Side-chain requirements of a minibinder against CbiX

The starting design is a helical minibinder of 81 residues, modelled against the bacterial cobalamin biosynthesis protein CbiX. Its second helix lies across a strand of the target and the neighbouring helices and loops, while its third helix and the following loop rest along a target helix. All structures and effects on binding described here are computational estimates, and none has been tested by experiment.

Target sequence: MARALIIVDHGSRRPEAHAHLLWIAEQVRQRAPELGVYVAHMELAEPSIDTAIDSCVKDGASEIQVHPLFLVPGHHLTQDIPALIQRSSERHPGVRIRMTDAVGSVADLADLILRTL

Starting binder sequence: SLRRRLESLPDFSSSEKFNLLAAFDYAIREIRERKASPEEAREVARRYFEMFFATSRLSPAKKALGEEAFVAAAEEYVRQQ

In silico complex, binder last:
Amino acid sequence: MARALIIVDHGSRRPEAHAHLLWIAEQVRQRAPELGVYVAHMELAEPSIDTAIDSCVKDGASEIQVHPLFLVPGHHLTQDIPALIQRSSERHPGVRIRMTDAVGSVADLADLILRTL
Amino acid sequence: SLRRRLESLPDFSSSEKFNLLAAFDYAIREIRERKASPEEAREVARRYFEMFFATSRLSPAKKALGEEAFVAAAEEYVRQQ
């Protein structure tokens, strides 16, 4: 596996939130079967982003994209994830690790909302 | 452990195995909080597997193998406590 995607939510102790994250990950995997799709949480549940990155590398990924499943920007988007990616890049110098736009930042979100009408 | 059981499963991708392990932590948290018996742990694991993978597009064969691994690992966890 050369490319991995880690879909990250805020984290929750409620299993229903995790179940939904897994469902999203499966939808992505089926549309891009060559992509290794992993889930992770910022807080409150395992796995952490660090754990997911380490697993991606162990599984042979050379490129890792971290996708924040957040609707609004905040400290996690502007500070926490970028800092984590910097530290993880230092642990894995042969692997390109970057953050994507958050789901809430993409222009297509408006189109998605309109499709729900 | 669930990790070792997943290593022996055919046709599961590395990311599928990782995501199964992630889901398992929720079941283990409830099992630990309830101080579940081995049989109760199996029931909890079945319930969480259903919650997490009912709408999954995994084939019925992969769901059965995944569920068996979930249940066996949950029971094993309790017996080692």

On the binder's second helix, Ser15 and Asn19 hydrogen-bond to the backbone of the target strand, Glu16 forms a salt bridge with target Arg29, and Phe18 sits among target Tyr38, Pro47, Thr51, Ala52 and Ser55. Each variant is compared with its parent, the best design up to that point.

The first variant changes binder glutamate 30, which has no lasting target contact, to aspartate. In the model, this hurts binding, and it is not kept. No reliable placement is found for the variant, so contacts cannot explain the loss.

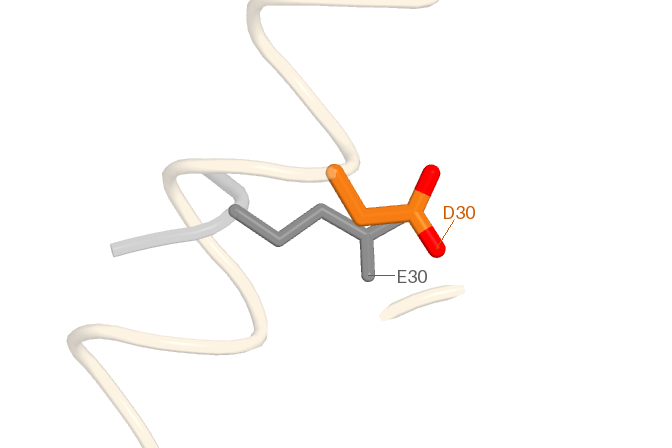
Glutamate 30 to aspartate, with the old side chain gray and the new one orange; target residues, blue in close-ups, are too distant to appear here. Only one of the repeated predictions is pictured each time, with dashes for its possible hydrogen bonds; some don't hold up in repeat predictions, and the text doesn't count them.

Binder alanine 22, which rests against Pro47 in a target loop, is changed to asparagine. Computationally this looks like a downgrade, and alanine stays. The binding mode becomes uncertain, perhaps because a larger, polar side chain fits poorly where a methyl group met the proline ring.

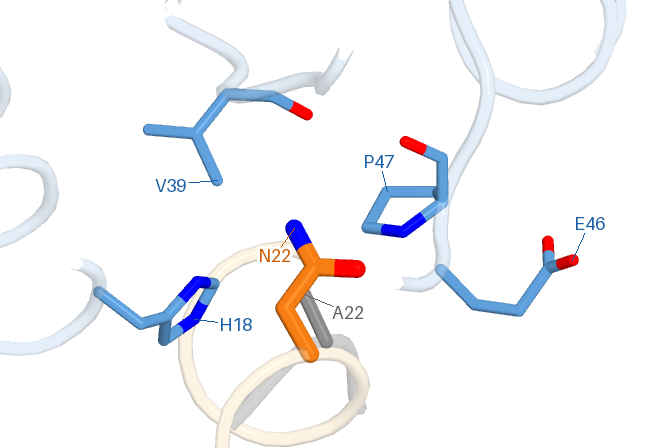
Alanine 22 to asparagine, overlaid on the parent's pose, with target His18, Val39, Glu46 and Pro47.

In the binder's third helix, phenylalanine 53, which lies against target Leu22, is changed to tyrosine. The substitution enhances predicted affinity, and this variant becomes the parent. Tyr53 only grazes Leu22, so the contacts do not explain the gain, although a hydroxyl may suit a partly exposed position.

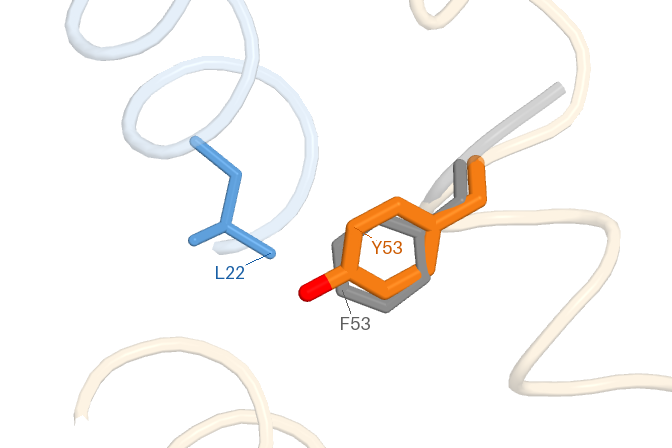
Phenylalanine 53 to tyrosine, beside target Leu22.

Arginine 57, in the binder loop, leans on target Gln30 and hydrogen-bonds to it. With a change to asparagine, the modelled interaction gains strength over the parent, and the substitution is carried forward. Asn57 hydrogen-bonds to target Gln27 and Gln30 and meets Glu26 through both packing and a backbone hydrogen bond. A short amide, able to donate and accept hydrogen bonds, seems well matched to this polar stretch of helix.

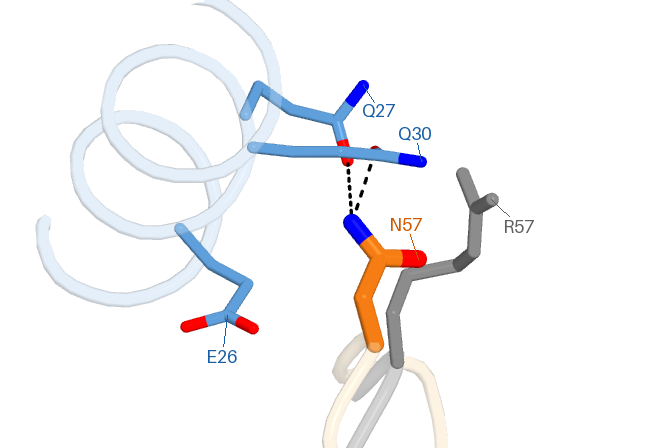
Arginine 57 to asparagine, with target Glu26, Gln27 and Gln30.

The next variant changes that asparagine 57, with its bonds to target Glu26, Gln27 and Gln30, to leucine. According to the model, this likely diminishes binding greatly, so asparagine is retained. The variant cannot be placed with confidence. Leucine is similar in size but its side chain cannot hydrogen-bond, which suggests that polarity matters here.

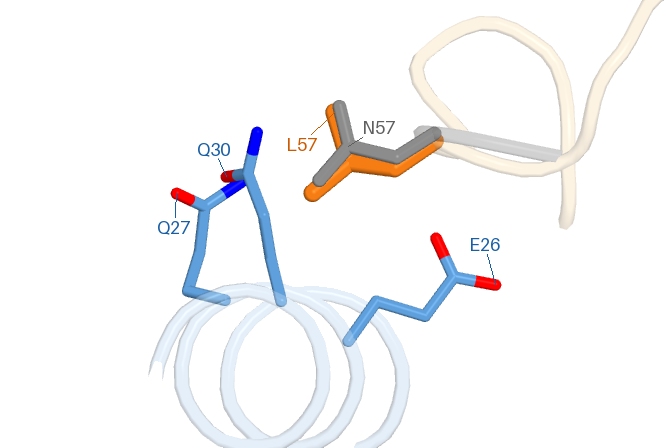
Asparagine 57 to leucine, with target Glu26, Gln27 and Gln30.

Binder phenylalanine 52 covers target Pro15, His18, Ala19 and Leu22. Changing it to valine helps predicted binding and gives a new parent. Val52 keeps only Leu22, but binder Tyr26 gives up its hydrogen bond to the target Ser12 backbone, bonds instead to His41 and the Glu46 backbone, and reaches Leu22. Packing is lost between binder Ser15 and target Val37, and between binder Met51 and target Pro15. The smaller side chain may let the binder settle into a better position overall.

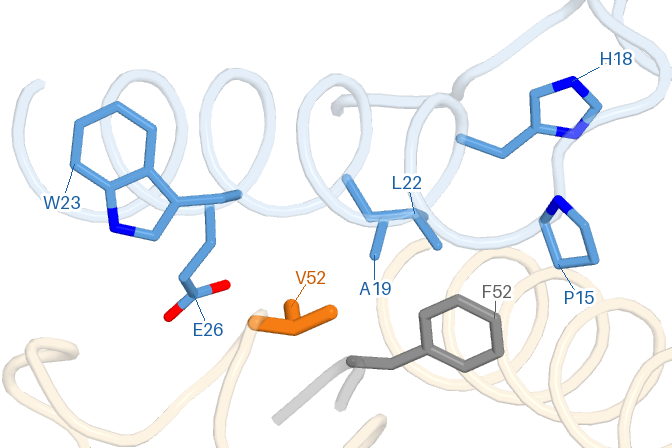
Phenylalanine 52 to valine, with target Pro15, His18, Ala19, Leu22, Trp23 and Glu26.

Binder methionine 51, now resting on target Ala19, is changed to arginine. In silico this looks like an upgrade, and it is adopted. Arg51 keeps the Ala19 contact, and binder Glu30 no longer lies near the like-charged target Glu16. The aliphatic part of arginine plausibly stands in for methionine, and reduced repulsion may contribute.

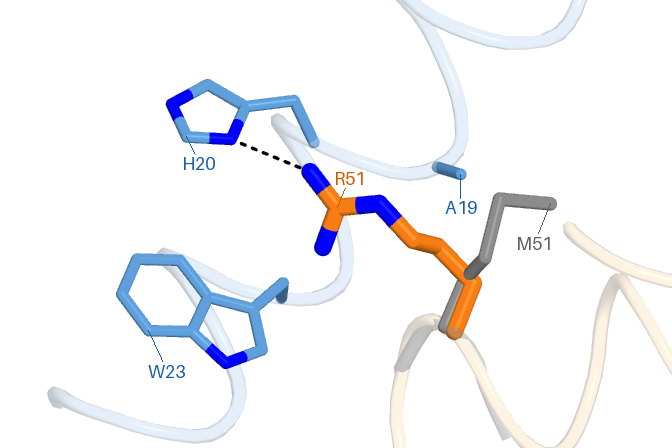
Methionine 51 to arginine, with target Ala19, His20 and Trp23.

Serine 8, in the binder's first helix, has no persistent target contact. Its substitution to glycine is predicted to be neutral for affinity and is not kept. Glycine likewise stays off the interface.

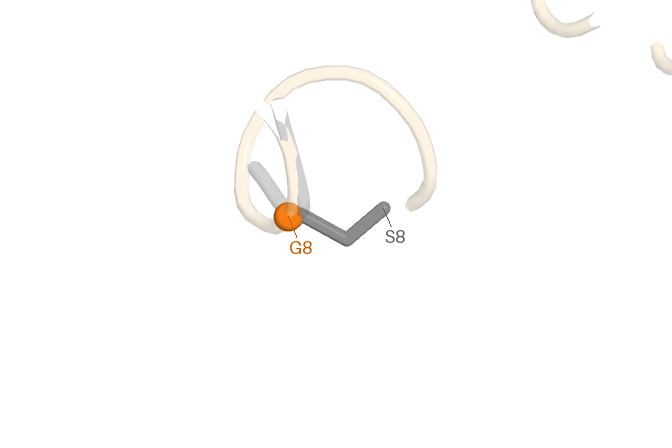
Serine 8 to glycine, with no target residue near enough to draw.

Binder glutamate 30, still without a steady partner, is changed to aspartate in the present parent. The computed interaction keeps about the same strength, and the parent stands. Asp30 merely brushes target Pro15. The contrast with the earlier loss suggests that the effect depends on the surrounding sequence.

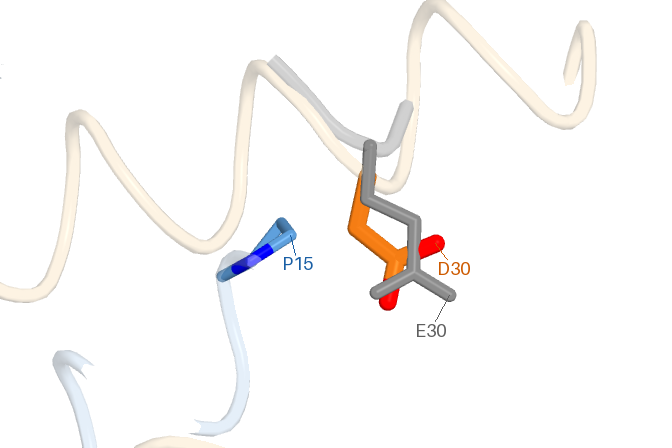
Glutamate 30 to aspartate, near target Pro15.

Binder alanine 22, still against target Pro47, is again changed to asparagine. The model indicates that binding likely falls sharply, and the variant is set aside. Asn22 maintains the Pro47 contact, but binder Asn19 loses its packing against target Val39. The added bulk may disturb the fit against the strand one helical turn away.

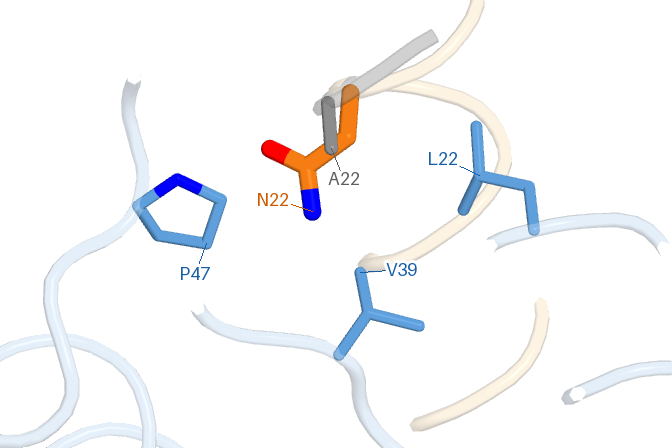
Alanine 22 to asparagine, with target Leu22, Val39 and Pro47.

One variant combines three binder substitutions: serine 14 to glycine, tyrosine 48 to phenylalanine and leucine 58 to methionine. In the parent, Ser14 touches target Asp59, Tyr48 lies on target Pro15, and Leu58 skims target Glu26 and Arg29. Together the changes help predicted binding, and all are carried forward. Gly14 has only marginal contact with target Tyr38 and Asp59, Met58 skims the same residues as leucine, and both Phe48 and Val52 now sit against target Ala19. Better hydrophobic packing there is a possible cause, but no single substitution can be credited.

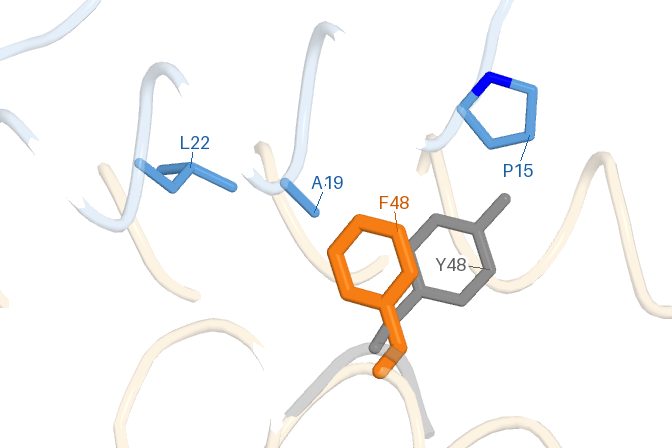
Tyrosine 48 to phenylalanine, with target Pro15, Ala19 and Leu22.

In this new parent, binder alanine 22 again contacts target Pro47 and is changed to asparagine. The prediction is a large downgrade, and alanine remains. No dependable binding mode emerges. Losses in three backgrounds support the inference that this site has little room for a larger polar group.

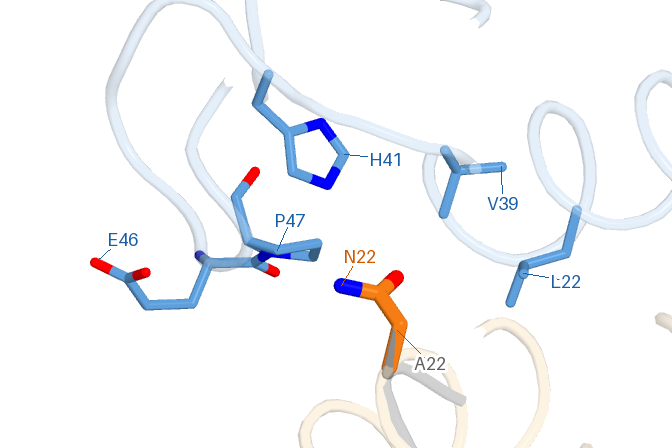
Alanine 22 to asparagine, overlaid on the parent's pose, with target Leu22, Val39, His41, Glu46 and Pro47.

Glutamate 39, in the binder's third helix, makes no sustained target contact. Its substitution to alanine reduces predicted affinity and is dropped. Alanine makes no such contact either, so the interface offers no explanation.

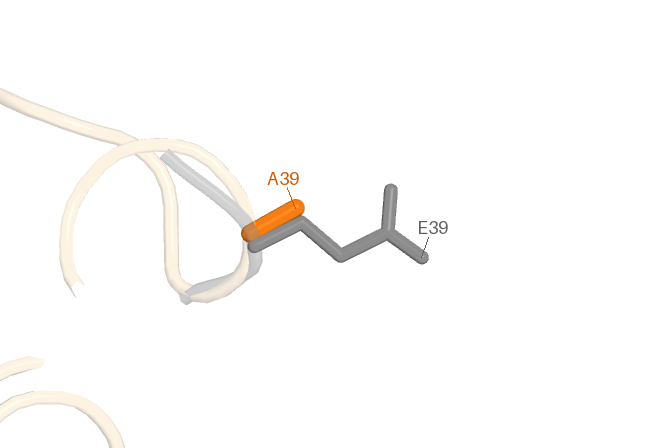
Glutamate 39 to alanine, with no target residue near enough to draw.

Binder glutamate 30, which has no lasting target contact in this parent either, is once more changed to aspartate. The modelled interaction roughly matches the parent's in strength, and glutamate is kept. Asp30 now rests against target Pro15, and binder Tyr26 gains packing against target His41, but these contacts appear to add little.

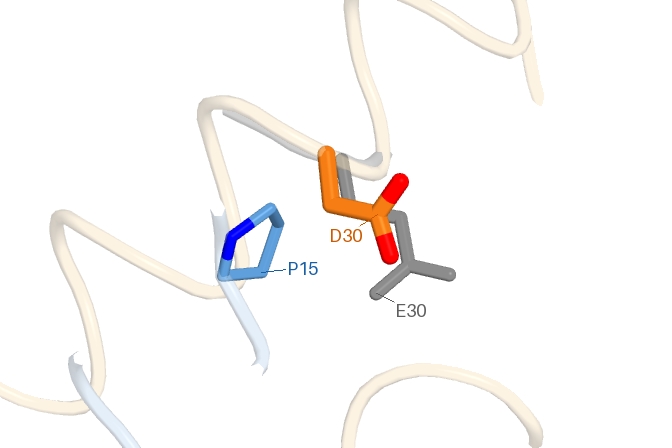
Glutamate 30 to aspartate, beside target Pro15.

Binder leucine 20, which adjoins Asn19 but has no steady target partner itself, is changed to isoleucine. According to the model, binding is likely much diminished, so leucine stays. Ile20 also lacks a partner, leaving the loss unexplained by contacts. Its β-branched side chain might disturb the binder helix that presents Phe18 and Asn19.

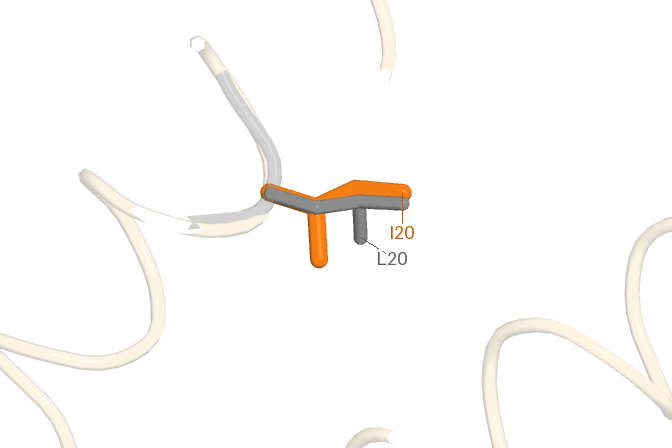
Leucine 20 to isoleucine, with no target residue near enough to draw.

Lysine 17, on the same binder helix and also without a persistent target contact, is changed to arginine. This neither helps nor hurts predicted binding, and lysine is retained. Arg17 stays off the interface too, where exchanging one positive side chain for another probably matters little.

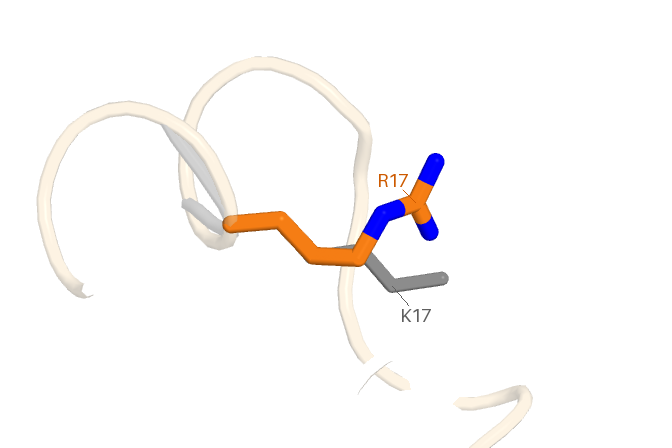
Lysine 17 to arginine, with no target residue near enough to draw.

The best design overall is therefore the variant that adds Gly14, Phe48 and Met58 to the earlier Tyr53, Asn57, Val52 and Arg51. It is predicted to bind far better than the starting design, and its interface is modelled with confidence.

Final binder sequence: SLRRRLESLPDFSGSEKFNLLAAFDYAIREIRERKASPEEAREVARRFFERVYATSNMSPAKKALGEEAFVAAAEEYVRQQ

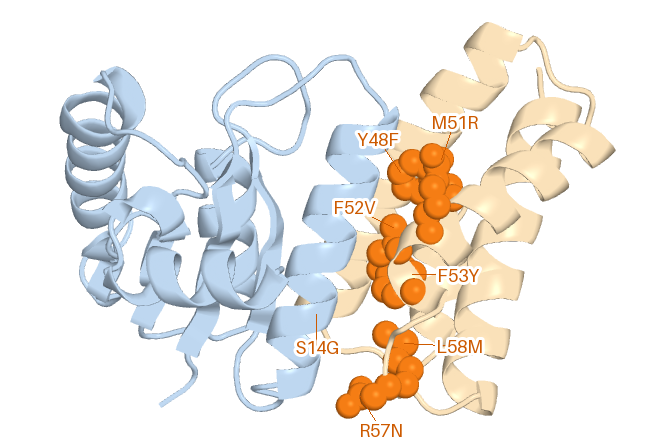
The whole final complex, with the target pale blue, the binder pale orange and the side chains that differ from the start shown as orange spheres.

The predictions favour a binder that holds both the target strand and the adjacent helix. On the binder's second helix, the small polar Ser15 and Asn19 bond to the strand backbone at target Val37 and Val39, the acidic Glu16 pairs with target Arg29, the aromatic Phe18 sits by target Tyr38 and Pro47, and Tyr26 bonds to target His41 and the Glu46 backbone. None of these is varied here, so their importance is inferred from contacts alone. Binder position 22, against target Pro47, appears to need a small side chain such as alanine.

Along the target helix, the models favour nonpolar contact with Ala19 and Leu22, supplied by binder Phe48, the compact Val52 and probably the stem of Arg51. Further along, the preference turns polar: binder Tyr53 lies against target Glu26, while binder Thr55, Ser56 and Asn57 between them hydrogen-bond to target Trp23, Glu26, Gln27, Arg29 and Gln30. In the binder, the predictions argue against asparagine at 22, leucine at 57 and the bulk of phenylalanine at 52. They also favour keeping binder Leu20 and Glu39, a reminder that a residue without target contacts is not necessarily free to change.